# Side-chain replacements in an antibody Fv against a GIY-YIG nuclease family protein

The site considered here, on a GIY-YIG nuclease family protein from Idiomarina sp. 29L, mixes charged and hydrophobic side chains across helices, strands and loops. A binder must cover the nonpolar surface while compensating polar groups for the water they lose.

Target sequence: MSWFVYILKCSDNTYYTGVTKDLKRRVEEHNGDDKKAAKYTKSRRPVCLFWSEPHESRSSACQREAAIKRMRRTEKVELASGV

Starting Fv: VH: QVQLPESGPRLVKPSETLSLTCSVSGESISGGNYAWTWIRQHPGKGLEWIGNILSSGSTYYSPSLKTRLTISIDTSKNQFYLRLNSATAADTAVYYCARSGPFYESPTAFTFTMKVWGQGTTVTVSS VL: DIVMTQSPLSLPVTPGEPASISCRSSQSLLFESGLSSLDWYLQKPGQSPQLLIYLEFMRFSGVPDRFSGSGSGTYFTLKISRVEAEDVGVYYCMQFLQNTATFGQGTKVEIK

The two are predicted to dock like this:
């Protein structure tokens, strides 16, 4: 079962990066579960899935997540658009 | 503002090739992780997906049209095309182009979601 | 081929009341990610189709929150919590599993 690194686009046009095994559940949590949502996304609802990437391990996904969090906004846009 | 005007002959004779152009404005067709899509709608009927082409040149076609169908892309003109060989009256429809995606990693999160649509052009196949 | 079956095909509504449209697929539309390869489109009279809901439950930008989508892998529902006059038109579900796409037959929503 794969791990997924994902980027959400928030209502203020900022980006949030995370890791999950279930993209539907996690996006629903960000938009509708006040306890399980991240503080960042809860205050910037609605959020939508902007990009995701499968990984075979949690370790690989977490390393990728950390790398993406260090990216500038333009780099995240380029990643999602394939340029 | 991405726009996708369709153009081409409105009347096509039976047995000839139906040819349409979608002109992409407001963005480059060669960039991004998108698929460029054709859809049609027969008079008084529902929507039918025809196929798409990725910027890589890879194509995906409706099985019912595959043997007659070619979708191609010209990045220098920022256009993509529909060719449907051996047209019959059954090909009479409004034809739409659309932009699908962006794509996520296949096969786990691949989308053909059509977020931007052209306004459509009517093609009649008749003598 | 994946067959998409919509119900009902015609749905007369009164403004202010809820509406529900269902779509059934001949096989599961789930990706490994937990997302479903199912979209909802609206074609208003005289217009091109427009996206409403993607990946079963995600509202597209600019779509009012009275529209919502849910599903169970083979059975999907589009709900309008409070119908407005501007919501009339034909609603289509569309699947895109296995690198092809198929629309349902459409549901015509009209004011009664």
């Amino acid at each position: 079962m794969s791990w997924f690194v994902y980027i959400l686009k928030c209502s203020d046009n900022t980006y949030y990066t995370g890791v999950t095994k279930d993209l539907k559940r996690r996006v629903e949590e960000h938009n509708g579960d006040d306890k399980k949502a991240a503080k960042y996304t809860k205050s910037r609802r609605p959020v939508c899935l902007f990009w995701s990437e499968p990984h075979e391990s949690r370790s690989s996904a977490c390393q990728r997540e950390a790398a993406i969090k260090r990216m500038r906004r333009t780099e995240k846009v380029e990643l999602a658009s394939g340029v | 503002q991405v726009q996708l005007p369709e153009s081409g002959p409105r009347l096509v004779k039976p047995s000839e090739t139906l040819s349409l152009t979608c002109s992409v404005s407001g963005e480059s067709i060669s960039g991004g992780n998108y698929a460029w899509t054709w859809i049609r709608q027969h008079p008084g009927k529902g929507l039918e997906w025809i196929g798409n082409i990725l910027s890589s040149g890879s194509t995906y076609y409706s099985p019912s049209l595959k043997t007659r169908l070619t979708i191609s892309i010209d990045t220098s003109k920022n256009q993509f095309y529909l060719r449907l060989n051996s047209a019959t009256a059954a090909d009479t429809a409004v034809y739409y182009c659309a932009r699908s995606g962006p794509f996520y990693e296949s096969p786990t999160a691949f989308t053909f979601t059509m977020k931007v649509w052209g306004q459509g052009t009517t093609v009649t196949v008749s003598s | 081929d994946i067959v998409m079956t919509q119900s009902p095909l015609s749905l007369p509504v009164t403004p202010g009341e809820p509406a529900s449209i269902s779509c059934r697929s001949s096989q599961s539309l789930l990706f490994e990610s937990g997302l479903s390869s199912l979209d909802w489109y609206l074609q208003k009279p005289g217009q091109s189709p427009q996206l409403l809901i993607y990946l079963e439950f995600m509202r597209f930008s600019g779509v009012p929150d009275r529209f919502s989508g849910s599903g169970s892998g083979t059975y999907f529902t589009l709900k309008i919590s409070r119908v407005e006059a501007e919501d009339v038109g034909v609603y289509y579900c569309m699947q895109f599993l296995q690198n092809t796409a198929t629309f349902g037959q459409g549901t015509k929503v009209e004011i009664k």

All structures and outcomes below are predictions from a structural model, unverified by measurement. H: and L: mark the binder's heavy and light chains, and unprefixed residues belong to the target. Numbering is sequential along each chain.

## Candidate 1

What L:p.Glu32Arg + L:p.Gly34Asn + L:p.Phe57His produces is far weaker predicted binding. In the starting design, L:Phe57 rests against Lys24, Val27 and Glu28, while L:Gly34 grazes Asp22 and Lys24. Histidine may cover this helix less well, and asparagine may crowd it, but the candidate has no reliable pose to confirm either idea.

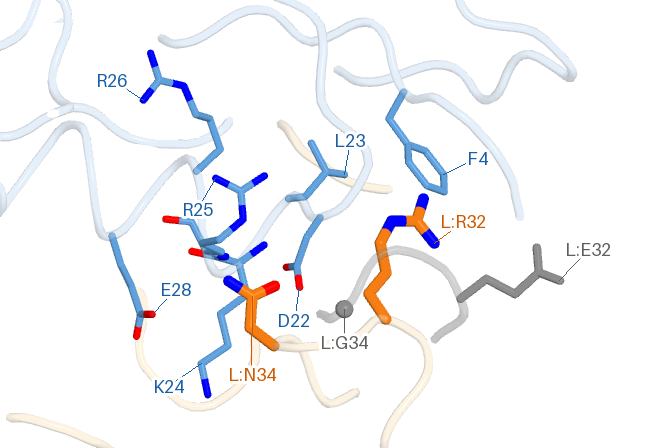
L:p.Glu32Arg + L:p.Gly34Asn near Phe4, Asp22 and Lys24, with old side chains gray, new ones orange and target residues blue. The close-ups each come from a single predicted structure, whose polar contacts are dashed; the description keeps to bonds found in a majority of the models.

## Candidate 2

In a word, the predicted effect of H:p.Gly32Arg + H:p.Gly101Lys is neutral. H:Arg32 contacts Val83 but gives up glycine's backbone hydrogen bond with Ser81, while H:Lys101 gains one to the Ala80 backbone. H:Phe103 takes over Leu49 from H:Tyr104. Gains and losses plausibly cancel, and the starting design is retained.

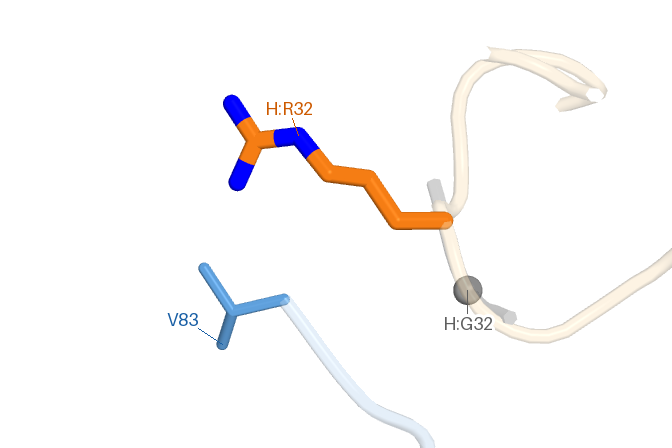
H:p.Gly32Arg beside Val83.

## Candidate 3

Introduced into the binder, L:p.Ser33Ile + L:p.Tyr54Arg + L:p.Phe57His gives a predicted affinity that is severely compromised. The original L:Ser33 fits against Phe4 and Leu23, pairing its backbone with the latter. Branched isoleucine could disturb that fit, although two aromatic residues also change and the new pose is uncertain.

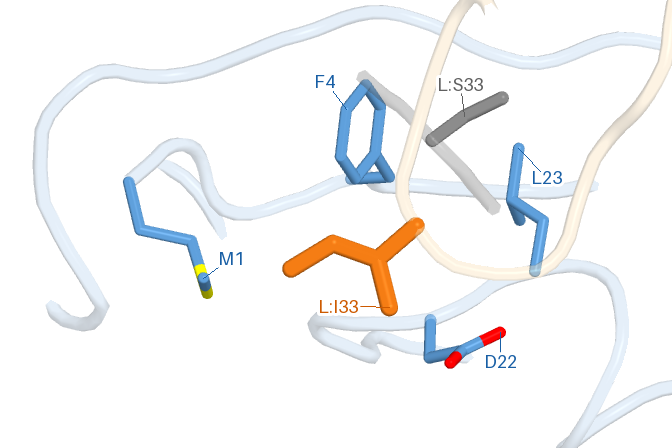
L:p.Ser33Ile near Phe4 and Leu23.

## Candidate 4

If H:p.Glu105Gln + L:p.Glu56Asp is introduced, the computed verdict for binding is improvement. L:Asp56 keeps the salt bridge to Lys24 with a shorter side chain, which may cost less to immobilize. H:Gln105 sheds a charge and its marginal contacts with Ser52 and Pro54. Elsewhere, packing is gained at Met1 and Phe4 and lost at Leu49. Neither replacement is isolated, and both are carried forward.

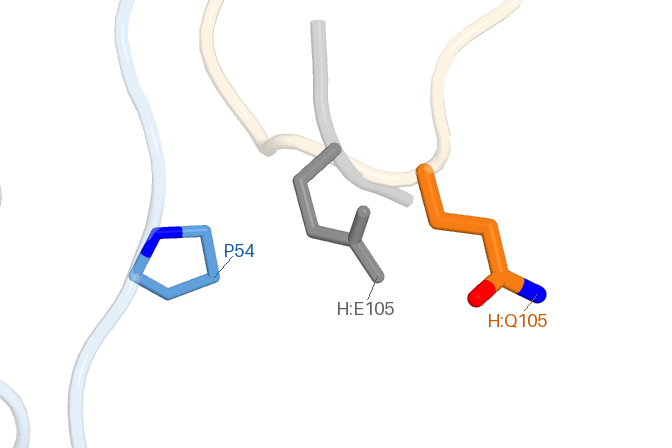
H:p.Glu105Gln near Pro54.

## Candidate 5

What H:p.Gly101Lys + H:p.Tyr104Pro + L:p.Phe96Tyr produces is tighter modelled binding. Where H:Tyr104 only brushes Ser52, H:Pro104 lies against Glu53 and Pro54. H:Lys101 reaches Ser81, and H:Phe103 gains Leu49, Trp51 and Ser52, while L:Tyr96 remains without lasting contact. Proline restricts the backbone and may help shape CDR-H3 to the target strand. This becomes the best design so far.

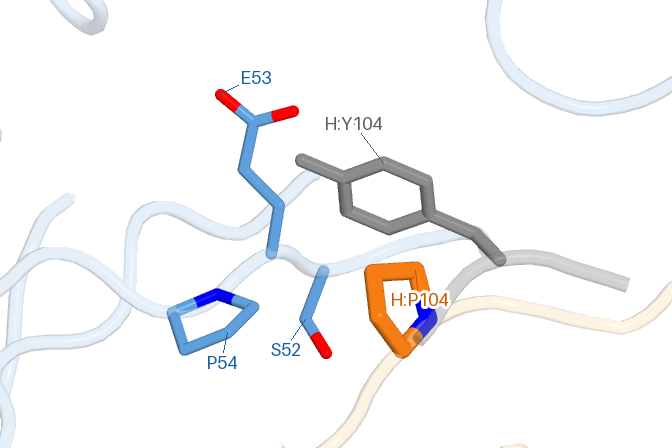
H:p.Tyr104Pro beside Ser52, Glu53 and Pro54.

## Candidate 6

Summed up briefly, H:p.Pro104Ile + L:p.Gly34Val + L:p.Asp56Pro is predicted to be much worse. It removes both the proline facing Glu53 and Pro54 and the carboxylate paired with Lys24, and adds bulk beside Asp22. Any of these could explain why no dependable pose emerges.

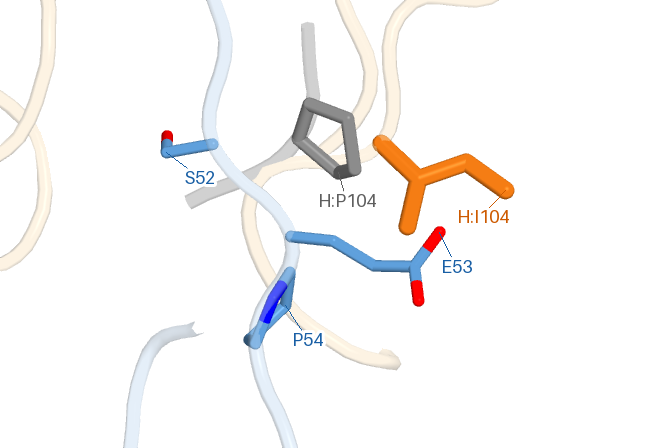
H:p.Pro104Ile beside Ser52, Glu53 and Pro54.

## Candidate 7

Once introduced, L:p.Glu32Gly + L:p.Leu35Ile + L:p.Asp56Glu gives a sharply reduced expected affinity, with no trustworthy pose. L:Glu56 already pairs with Lys24 in the starting design, so suspicion falls more on the other replacements. Isoleucine branches nearer the backbone and may spoil the fit of L:Leu35 against Leu23, Lys24 and Leu49, while glycine may loosen CDR-L1.

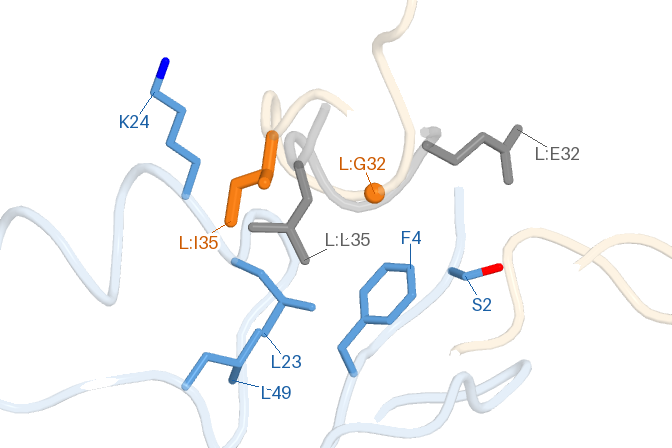
L:p.Glu32Gly + L:p.Leu35Ile near Phe4, Leu23, Lys24 and Leu49.

## Candidate 8

If H:p.Gln105Asn + L:p.Ser33Val + L:p.Phe57Trp is introduced, the predicted verdict is severe impairment. The complex cannot be modelled reliably, so explanations are tentative. Asparagine may be too short to keep the H:Gln105 hydrogen bond to Ser52, valine may crowd Leu23, and tryptophan may be too large for the surface around Val27.

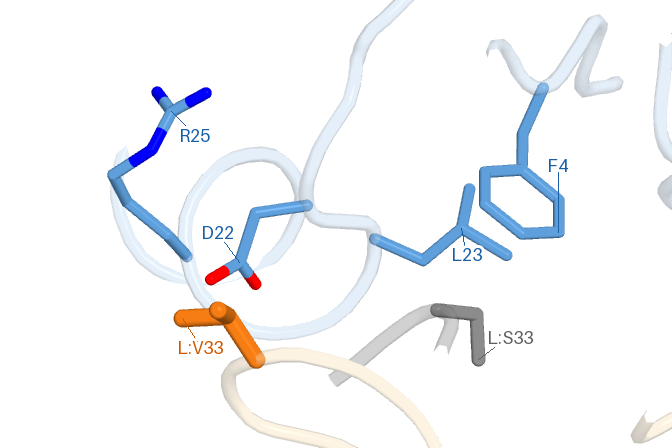
L:p.Ser33Val near Phe4, Asp22 and Leu23.

## Candidate 9

What H:p.Phe103Lys + L:p.Gly34Asp + L:p.Met58Phe produces is much weaker computed binding and an uncertain pose. Charged lysine is probably a poor substitute for the ring covering Leu49, Trp51 and Ser52. A rigid ring may not fit where flexible L:Met58 meets Val27 and Cys48, and the new aspartate could repel Asp22.

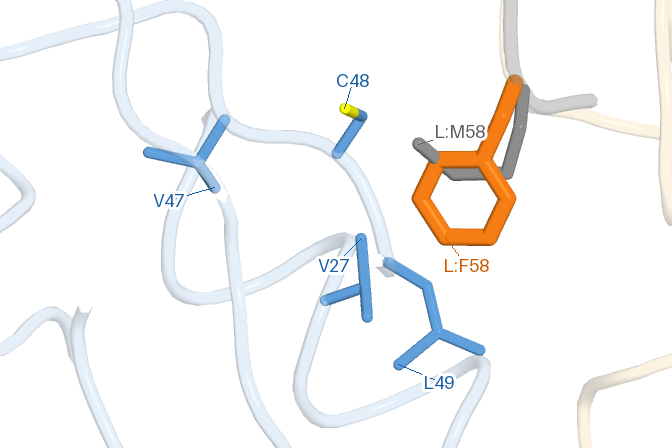
L:p.Met58Phe near Val27, Cys48 and Leu49.

## Candidate 10

In a word, the prediction for H:p.Ser55Ala + H:p.Ser58Thr is worse. Neither CDR-H2 position engages the target steadily, before or after. Nevertheless, H:Lys101 loses Ser81, and H:Phe103 and H:Gln105 both lose Ser52, suggesting an indirect effect on CDR-H3. Candidate 5 remains the best design so far.

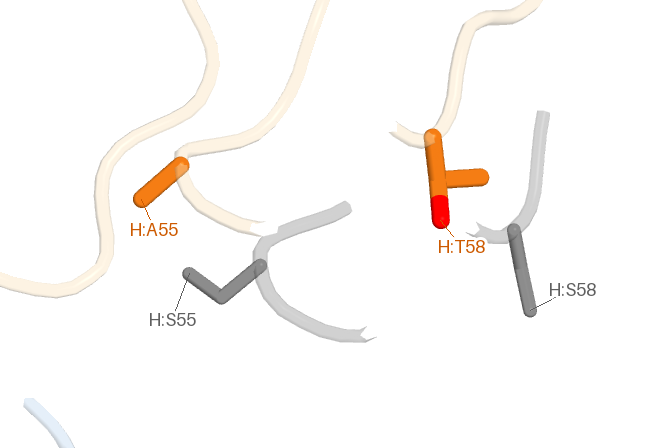
H:p.Ser55Ala + H:p.Ser58Thr, with no target residue close enough to draw.

## Candidate 11

Introduced into the binder, H:p.Gly32Arg + H:p.Pro102Lys + H:p.Phe110Tyr gives a predicted affinity that is improved. Whereas H:Gly32 merely grazes Gly82, H:Arg32 lies against it and forms backbone hydrogen bonds with Ser81 and Gly82. Neighbouring H:Asn33 gains bonds to the Leu79 and Ala80 backbone.

Carbonyls at a helix end often lack partners, so these bonds may outweigh the packing lost by H:Lys101 and H:Phe103. The other two replacements make no steady contact, but arginine cannot take sole credit, particularly as it also appears in the neutral candidate 2. All three are carried forward.

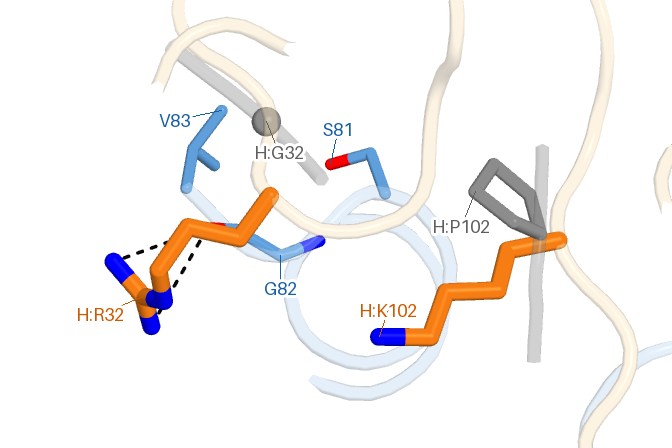
H:p.Gly32Arg + H:p.Pro102Lys, shown with Ser81, Gly82 and Val83.

## Candidate 12

If L:p.Gly34Glu + L:p.Leu35Phe + L:p.Arg59Ile is introduced, the expected verdict for binding is major impairment. Two larger side chains enter where CDR-L1 meets Asp22, Leu23 and Lys24, and the arginine skimming Pro46 and Cys48 is removed. Crowding is plausible, although no credible pose is available to show it.

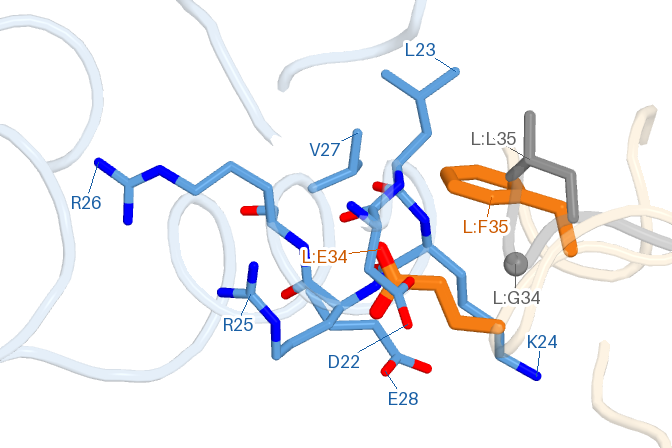
L:p.Gly34Glu + L:p.Leu35Phe near Asp22, Leu23 and Lys24.

## Candidate 13

What H:p.Arg32Tyr + L:p.Met58Val + L:p.Ser61Asp produces is far weaker predicted binding. H:Tyr32 holds Gly82 but loses the Ser81 bond. The shorter L:Val58 keeps Cys48 without reaching Val27 or Leu49, and contacts elsewhere with Ser2, Ser52 and Pro54 lapse. A new salt bridge from L:Asp61 to Lys9 apparently cannot compensate.

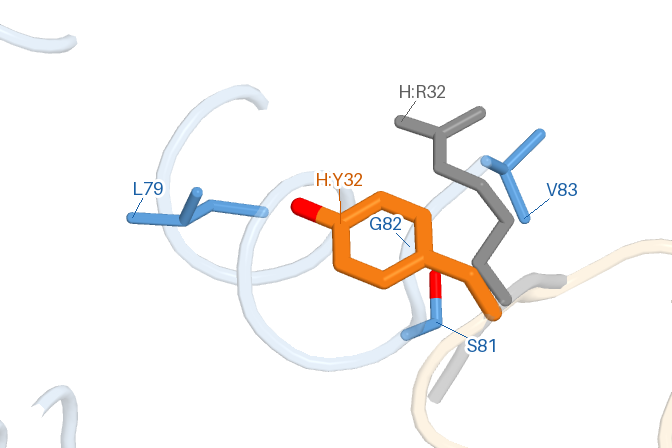
H:p.Arg32Tyr near Ser81, Gly82 and Val83.

## Candidate 14

Put briefly, H:p.Ser106Met + L:p.Ser33Tyr + L:p.Tyr54Asn is modelled as much worse, with its placement unresolved. Tyrosine may be too bulky where L:Ser33 bonds to Leu23, and asparagine may not reach the Leu49 backbone as L:Tyr54 does. Methionine also adds volume near Phe4 and Pro54. Candidate 11 remains the best design so far.

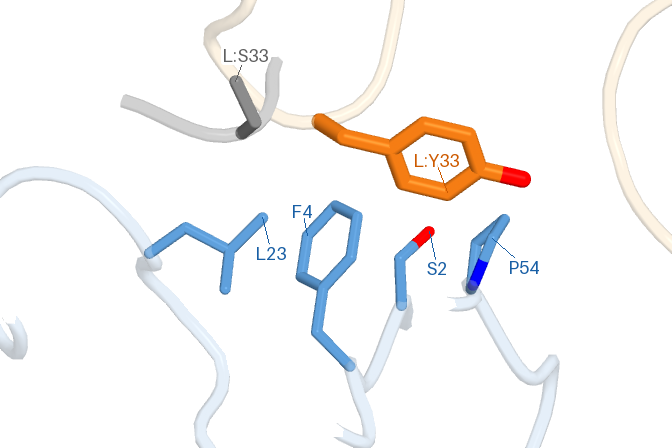
L:p.Ser33Tyr near Ser2, Phe4 and Leu23.

## Candidate 15

Introduced together, H:p.Thr113Val + L:p.Ser37Ala + L:p.Ala101Gly give a computed affinity that is improved. None of these positions contacts the target steadily in either design. Elsewhere, H:Phe103 gains Phe50, H:Pro107 moves from Pro54 to Ser2, and H:Asn33 loses its packing against Ala80. These exchanges do not clearly explain the gain. All three replacements are kept.

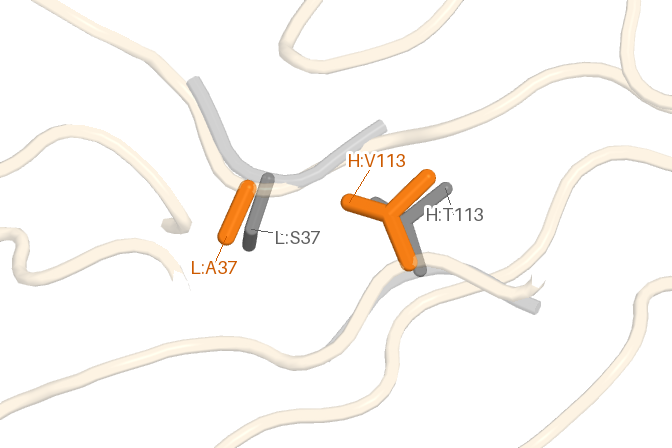
H:p.Thr113Val + L:p.Ser37Ala, with no target residue within drawing range.

## The resulting design and what the predictions favor

Candidate 15 is the best design overall and is predicted to bind far better than the starting Fv. It combines the replacements of candidates 4, 5, 11 and 15.

Final Fv: VH: QVQLPESGPRLVKPSETLSLTCSVSGESISGRNYAWTWIRQHPGKGLEWIGNILSSGSTYYSPSLKTRLTISIDTSKNQFYLRLNSATAADTAVYYCARSKKFPQSPTAYTFVMKVWGQGTTVTVSS VL: DIVMTQSPLSLPVTPGEPASISCRSSQSLLFESGLSALDWYLQKPGQSPQLLIYLDFMRFSGVPDRFSGSGSGTYFTLKISRVEAEDVGVYYCMQYLQNTGTFGQGTKVEIK

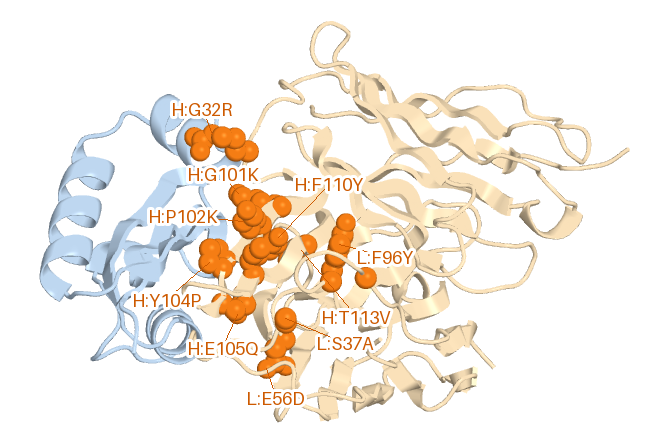
The final complex, with the target pale blue, the binder pale orange and side chains that differ from the start as orange spheres.

Around the target's Leu23–Glu28 helix, the predictions favor a carboxylate facing Lys24 (L:Asp56) and closely fitted hydrophobic side chains (L:Leu35, L:Phe57 and the long, flexible L:Met58). They also favor small residues at L:Ser33 and L:Gly34, where the two backbones approach each other.

Along Leu49–Pro54, they favor nonpolar rings at H:Phe103 and H:Pro104, with long hydrogen-bonding side chains, L:Tyr54 and H:Lys101, reaching the strand backbone. Near the target's C terminus, they favor H:Arg32 and H:Asn33 as partners for the backbone from Leu79 to Gly82.

They disfavor added bulk or altered branching from L:Ser33 to L:Leu35, exchanging L:Tyr54, L:Phe57 or L:Met58, and placing a charge at H:Phe103. Even conservative replacements outside the contact surface can help or harm. Because every candidate combines replacements, each single-position preference remains an inference.